# Mutational analysis of a minibinder against guanylate kinase

The target was guanylate kinase from Pseudomonadota.

Target sequence: MAAGQDVILEIDWQGAQQVRDQMPEAVSIFILPPSRDELERRLASRGTDEHAVIARRMRDAVSEMTHYHEYDYLVVNDDFTTALQELQSLVISRRLSRPVMSERHAPLLAALLSQAPAVE

Starting binder sequence: MPKSAREALIELAIKAARRSDNPEGGLILVKSTAPGDPDSDEYEEQRQLQELLKEFMMTLSNGTMFTEDEGELRVYTASPARRRQ

Backbone model:
């Protein structure tokens, strides 16, 4: 099957801006934690990290999250199965976009739009 | 912020997404709140994100994922053969 290859690029907000400048059709997704308390808990591995390290990680995370409005979609990573299904839905939605579907079904569209006389 | 590594990663990802024989393919940018710390320390946020993204990639036919870790480009592909580290 000659299906197209989807490419996932994990990159920070500065890189995402650079990609959008070169490929505005790219779809961007920001994956969010389910709450600030849960994020902080997840950033504290094994419980051995110093408070300063955890605080730095929180500052970095918040700094990245302030750019959420630059992304096309937001997905909350709480329930794994739900988050996975939402990511899959976004890929399917992209593949259904008019530019993609117009190219894939160009012969069908040409046939449907034919000005051939109606058959009696 | 190493310019050459980020720019190389972006160039490779765009090239892969724009292959002339790849009409249904597209580029999907992903970011999260996981820190990019080097390490053998596993943060639960990083673990959950990587688990999610790897499963996401595996559900895509012929999916490819580009990521950057401490200035190193990493490439993952959906493959029926198990990959060893």
């Amino acid at each position: 099957m000659a299906a197209g290859q989807d490419v996932i690029l994990e990159i920070d907000w500065q890189g995402a801006q650079q990609v959008r400048d070169q490929m505005p059709e790219a779809v961007s997704i920001f994956i969010l934690p389910p709450s600030r308390d849960e994020l902080e808990r997840r950033l504290a591995s094994r419980g051995t990290d110093e408070h300063a390290v955890i605080a730095r990680r929180m500052r970095d995370a918040v700094s990245e999250m302030t750019h959420y409005h630059e992304y096309d979609y937001l997905v909350v990573n709480d329930d794994f199965t739900t988050a996975l299904q939402e990511l899959q839905s976004l890929v399917i939605s992209r593949r259904l976009s008019r530019p993609v579907m117009s190219e894939r079904h160009a012969p069908l569209l040409a046939a449907l739009l034919s000005q051939a006389p109606a058959v009696e | 912020m190493p310019k050459s590594a980020r720019e190389a990663l972006i160039e490779l990802a765009i090239k892969a997404a724009r292959r002339s024989d790849n009409p249904e393919g597209g580029l999907i940018l992903v970011k999260s709140t996981a820190p990019g710390d080097p390490d053998s320390d596993e943060y639960e946020e990083q673990r959950q994100l990587q688990e999610l993204l790897k499963e996401f990639m595996m559900t895509l036919s012929n999916g490819t994922m580009f990521t950057e870790d401490e200035g190193e480009l990493r490439v993952y592909t959906a493959s029926p053969a198990r990959r060893r580290q």

All structures, and all judgments of whether a mutation raised, lowered or preserved binding, were computed rather than measured.

## 1. R18Q

With R18Q, predicted target engagement was comparable to that of the reference, the best design so far. Binder R18, in the first helix, had formed a salt bridge with target E25, hydrogen-bonded to the Q22 backbone and rested against M23. Glutamine only grazed target M23, suggesting that those polar contacts were dispensable. Only improvements were carried forward, so the starting design remained the reference.

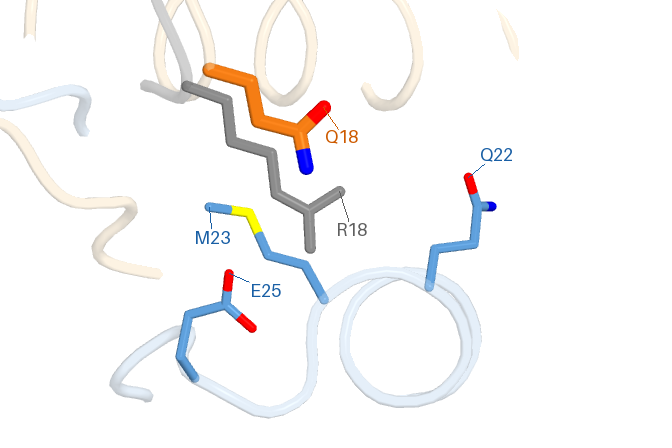
R18Q beside target Q22, M23 and E25, with the old side chain gray, the new one orange and target residues blue. These views use one predicted model apiece and draw its polar contacts as dashes; the description keeps to bonds found in a majority of the models.

## 2. L49M/T59R

The L49M/T59R variant's predicted affinity stayed about level with the reference. In the binder's second helix, methionine preserved leucine's contact with target I31. Arginine kept the hydrogen bond to target Q88 and also reached L84, without evident benefit.

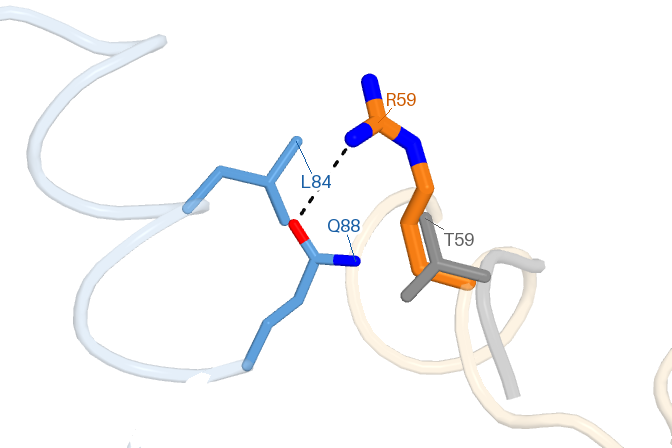
T59R with target L84 and Q88.

## 3. E24Y/E44N

Modelling placed E24Y/E44N roughly level with the reference. Tyrosine at binder loop position 24 exchanged a salt bridge to target R104 for packing against V100, E103 and R104. Asparagine at binder position 44 lost backbone hydrogen bonding and most contact with target R42. Either the changes mattered little or they offset each other.

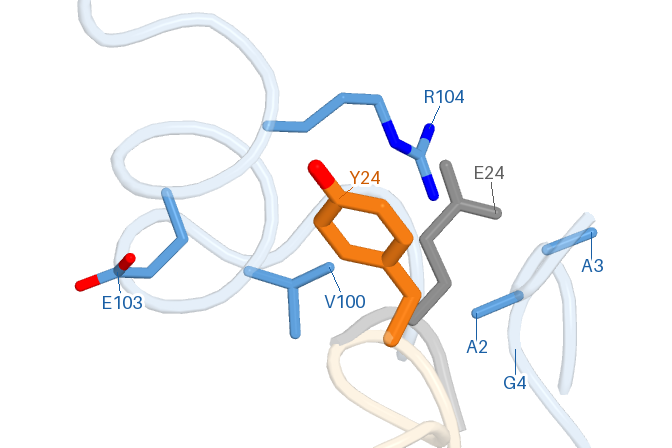
E24Y with target residues including V100, E103 and R104.

## 4. E24A

E24A left predicted engagement comparable to the reference. Alanine gave up the salt bridge to target R104 and the hydrogen bond from the binder backbone to target R94. These bonds apparently contributed little, as is common where water competes for polar groups.

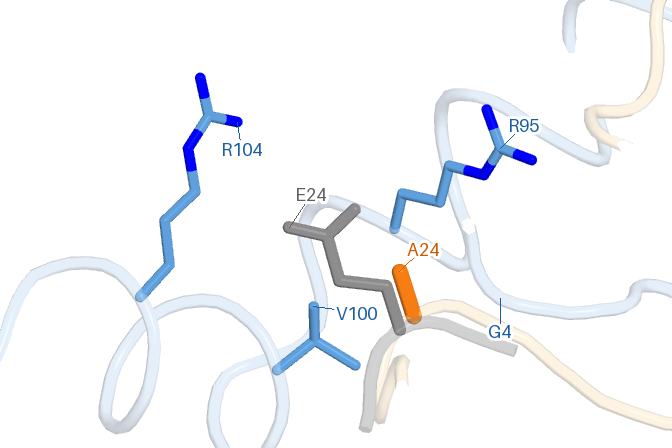
E24A with target G4, R95, V100 and R104.

## 5. K31M

The K31M variant's predicted affinity rose above the reference, and the mutation was carried forward. Lysine, in the binder's first strand, had lain against target D12, F30, E64 and Y71. Methionine instead sat among the hydrophobic target residues I8, I29, I31 and L87.

Its backbone partners also changed, from target I29 and I31 to L9 and I11, which had previously paired with binder V30. This suggested that the strand had slipped by one residue, and that burying a flexible nonpolar side chain favored the new register.

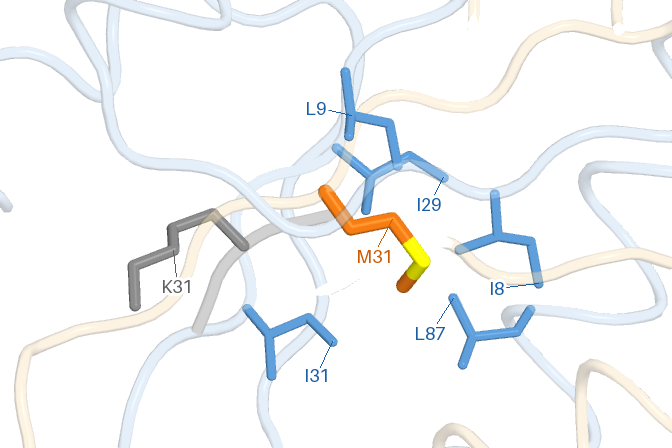
K31M with target I8, L9, I29, I31 and L87, the old binder superimposed on the new pose.

## 6. A13S/N62F

Computation placed A13S/N62F far below the reference. Serine in the binder's first helix still touched target L9, but brought a hydroxyl to a nonpolar contact. Phenylalanine at binder loop position 62 retained contacts with target Q5 and D6 but lost the hydrogen bond to the G4 backbone. Either could have been costly, and the trial did not separate them.

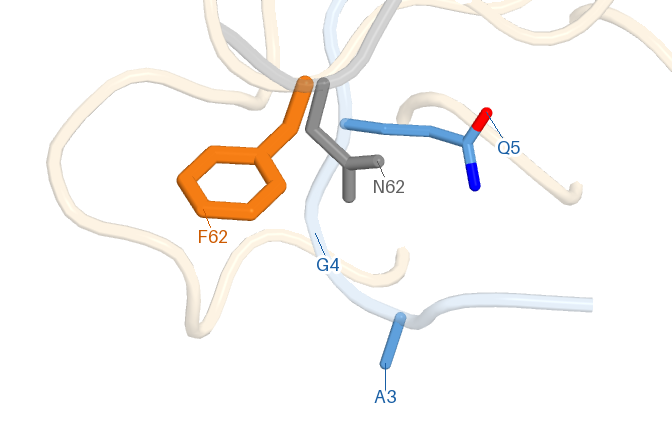
N62F with target A3, G4 and Q5.

## 7. L9F/A13L

L9F/A13L sharply reduced predicted engagement relative to the reference. Binder L9 and A13, a helical turn apart, had both leaned on target L9. The new leucine kept that contact, whereas phenylalanine found no consistent partner on the target. Enlarging both side chains may have crowded this face of the helix.

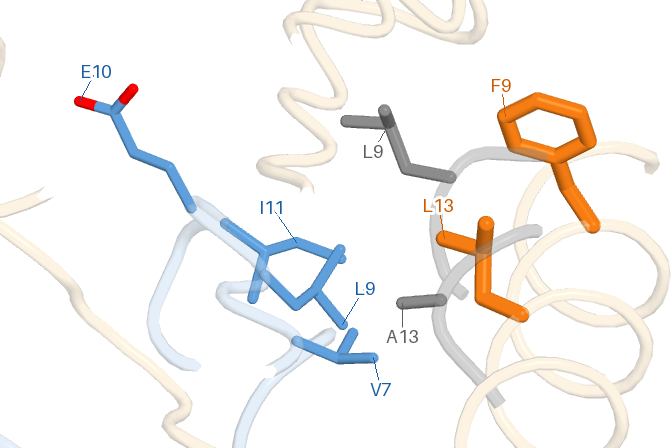
A13L and L9F with target V7, L9, E10 and I11.

## 8. I10L/F66L

The I10L/F66L variant's predicted affinity sank far below the reference. Binder I10 had fitted against target I11, G15, Q18 and V19, of which leucine retained only V19. In the binder's second strand, L66 preserved the backbone pairing and the contact with target V7, and added one with L9. The contacts pointed to a poorer fit at binder position 10, although removing the aromatic ring could also have mattered.

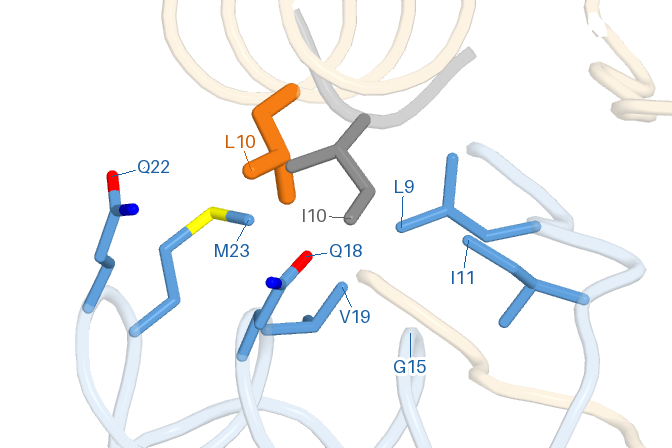
I10L with target residues including I11, G15, Q18 and V19.

## 9. T33I/M65I

Modelling ranked T33I/M65I far below the reference. Isoleucine at binder position 33 only brushed target I31, where threonine had packed, while binder position 65 stayed against target I8. Elsewhere, binder L27 lost contacts with target D6 and R95. These modest changes did not clearly explain so large a decline.

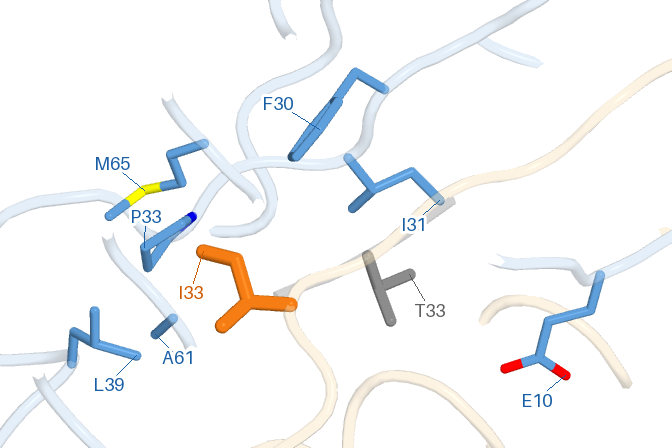
T33I with target residues including E10, F30 and I31.

## 10. D21T

D21T reduced predicted engagement relative to the reference. Neither side chain at this binder loop position made more than glancing contact with the target's N-terminus. Binder S20 and P23 gained contacts, while binder L27 and N62 lost packing against target R94 and Q5, respectively. An indirect effect on loop shape was plausible but not established.

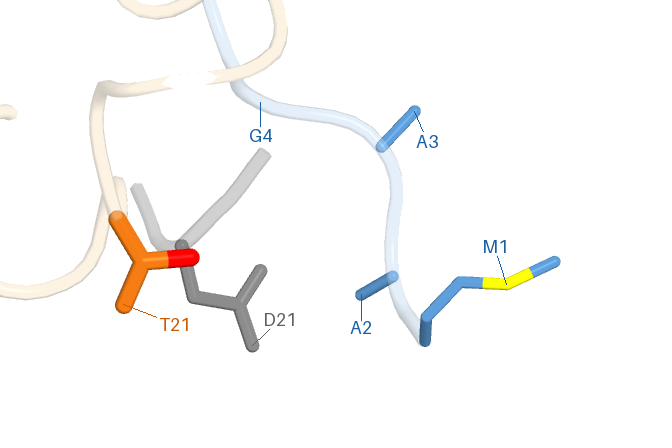
D21T with target M1, A2, A3 and G4.

## 11. Y43T/T64I

The Y43T/T64I variant's predicted affinity exceeded the reference, and both mutations were kept. In the binder's second strand, I64 replaced a hydrogen bond to target Q5 with packing against Q5 and V7, preserving the backbone pairing. Isoleucine suits strands and offers more nonpolar surface than threonine.

In a binder loop, Y43 had hydrogen-bonded to the target L43 backbone and touched S45; threonine instead lay against target L43 and R57. Neighboring binder E44 gained backbone pairing with target R42. Either site could have supplied the gain.

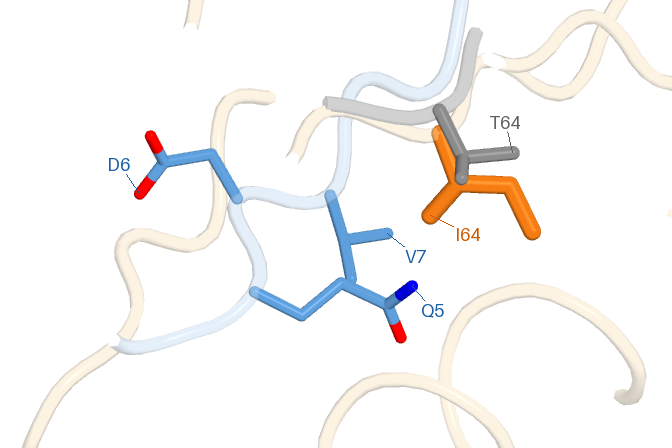
T64I with target Q5, D6 and V7.

## 12. I10L/G63H

Computation put I10L/G63H below the reference. Leucine kept contact with target I11 and Q18 but lost G15 and V19. Histidine, in the binder's second strand, added packing against target D6 and I8 where glycine had made almost none. This second decline involving I10L suggested a preference for isoleucine's shape, although neither trial isolated it.

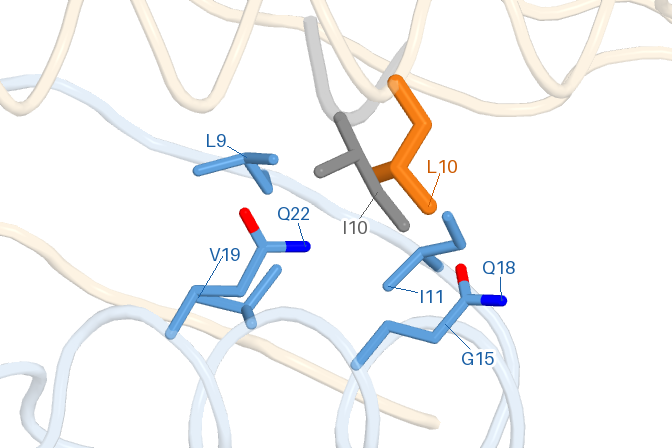
I10L with target L9, I11, G15, Q18, V19 and Q22.

## 13. R18F

With R18F, predicted engagement was similar to the reference. Binder R18 by now rested only against target M23, and phenylalanine did the same. Together with R18Q, this indicated a position with little preference among charged, polar and aromatic side chains.

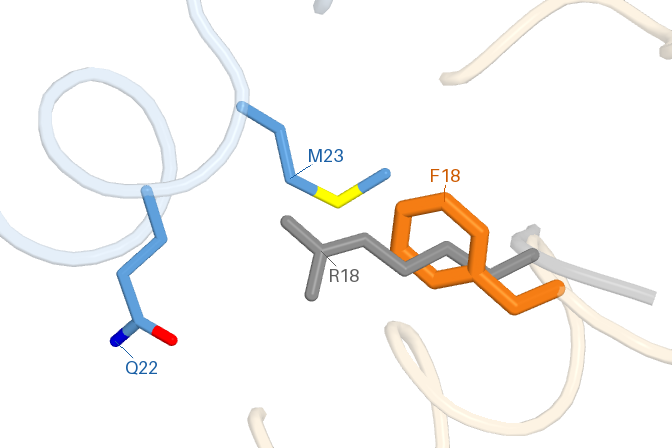
R18F with target Q22 and M23.

## 14. A13E

The A13E variant's predicted affinity fell far below the reference. Alanine had sat against target L9, whereas glutamate made no lasting contact, and binder R6 and I10 both withdrew from target G15. A larger, charged group probably disturbed the seating of the helix. The serine and leucine variants, though each carried a second mutation, were also consistent with a need for a small nonpolar residue.

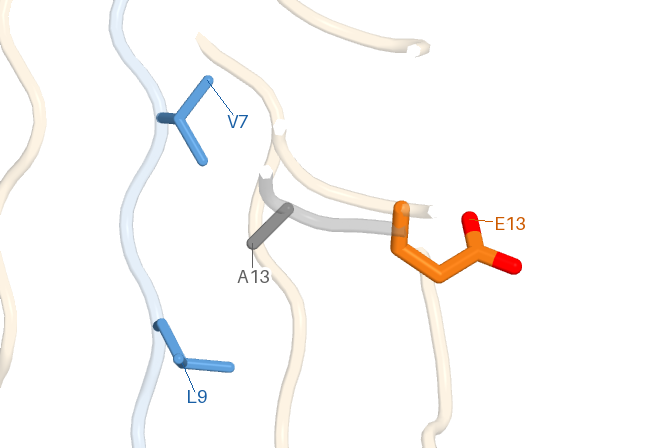
A13E with target V7 and L9.

## 15. I28F/Q48R

Modelling placed I28F/Q48R above the reference, and both mutations were carried forward. Binder I28, in the first strand, had contacted target M23, E25 and A26. Phenylalanine spanned target V7, L9, V19, M23 and A26, a broad hydrophobic patch suited to an aromatic ring.

In the second helix, binder R48 lost glutamine's hydrogen bond to target R42 and brought positive charge near target R41 and R42, while binder E44 gained a salt bridge to target R41. The added aromatic packing seemed the likelier benefit, but it was not tested alone.

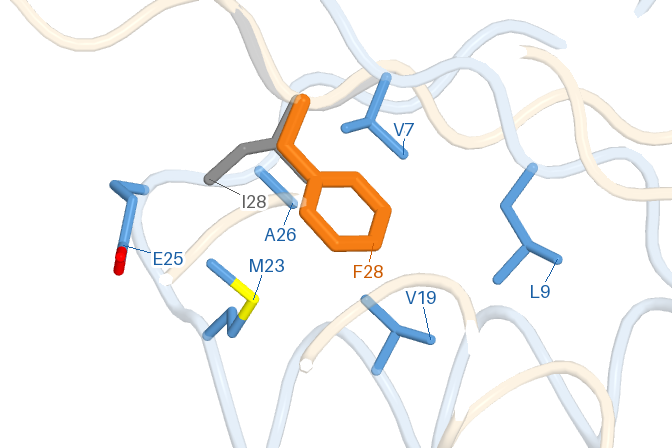
I28F with target V7, L9, V19, M23, E25 and A26.

## 16. V30I/E55A

V30I/E55A left predicted engagement close to the reference. Isoleucine in the binder's first strand retained valine's contacts with target A16, V19 and S28 and added A26. Alanine in the second helix still met target F80 and L84, suggesting that glutamate's charge was unnecessary there. Neither mutation was kept.

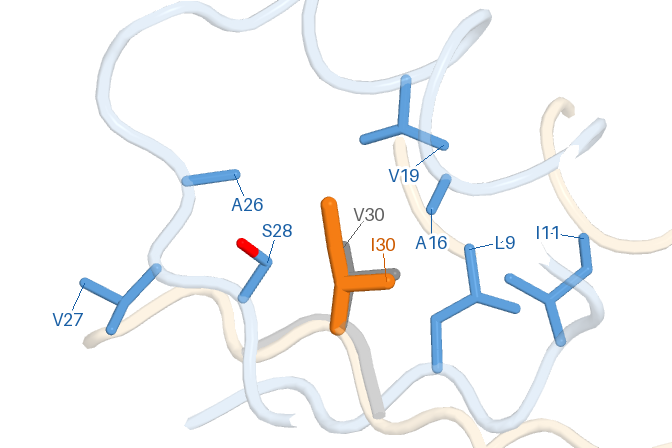
V30I with target residues including A16, V19, A26 and S28.

## 17. M31G/T33V

The M31G/T33V variant's predicted affinity dropped far below the reference. Glycine removed the side chain lodged among target I8, I29, I31 and L87, and backbone pairing with target L9 and I11 disappeared. Valine lost the faint contacts of binder T33, and the binder shifted on the target. Loss of a hydrophobic anchor, compounded by glycine's flexibility, was the likeliest cause, though T33V may have contributed.

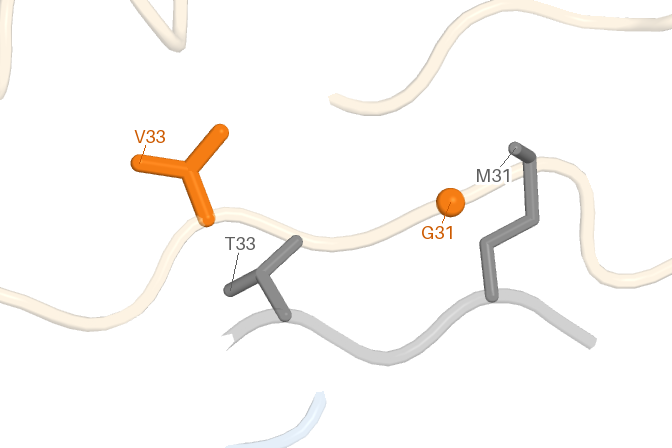
M31G and T33V, with the old binder superimposed on the new pose and no target residue near enough to be drawn.

## 18. E24G

Computation ranked E24G about level with the reference, which was retained. Binder E24 now only skimmed target E103 and R104, and glycine kept a marginal contact with E103. As with tyrosine and alanine, the side chain at this position appeared to matter little.

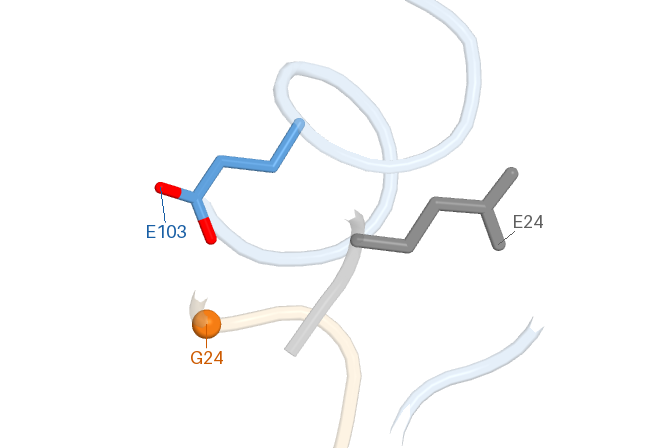
E24G with target E103, the old binder superimposed on the new pose.

## Final design and target preferences

The best design came from trial 15 and carried I28F/K31M/Y43T/Q48R/T64I. Its predicted binding was far better than that of the starting design, and its interface was modelled with confidence.

Final binder sequence: MPKSAREALIELAIKAARRSDNPEGGLFLVMSTAPGDPDSDETEEQRRLQELLKEFMMTLSNGIMFTEDEGELRVYTASPARRRQ

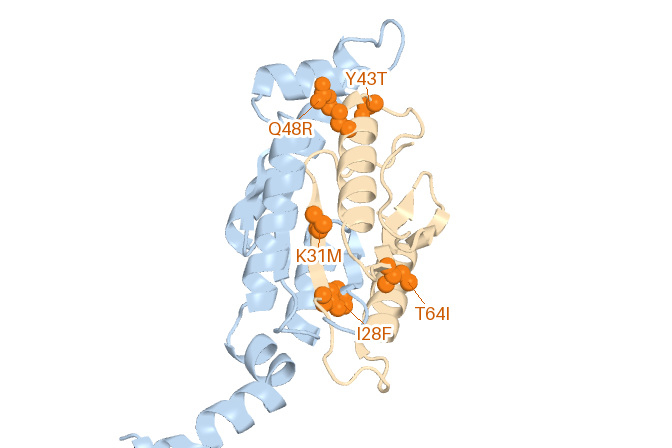
The final complex, with the target pale blue, the binder pale orange and side chains that differ from the start as orange spheres.

The predictions favored a binder that paired its strands with the target backbone along D6–I11 and V27–I31 and covered the adjoining nonpolar surfaces. Methionine at binder position 31, among target I8, I29, I31 and L87, had the most direct support. An aromatic residue at binder position 28 and a branched hydrophobic one at 64 were also favored, each as part of a double mutation. Binder L52 and F56 covered the target helix around L84 and L87, but were never varied.

In the binder's first helix, the predictions favored a close fit: small, nonpolar alanine at 13 and, less certainly, leucine at 9 and isoleucine at 10. Binder positions 18 and 24 tolerated varied chemistry despite their initial salt bridges. The changes to avoid, on these predictions, were negative charge at binder position 13, added bulk at 9 and 13 together, and probably loss of the side chain at 31. Binder D21 and the T33/M65 pair were also best preserved, although their contacts did not show why.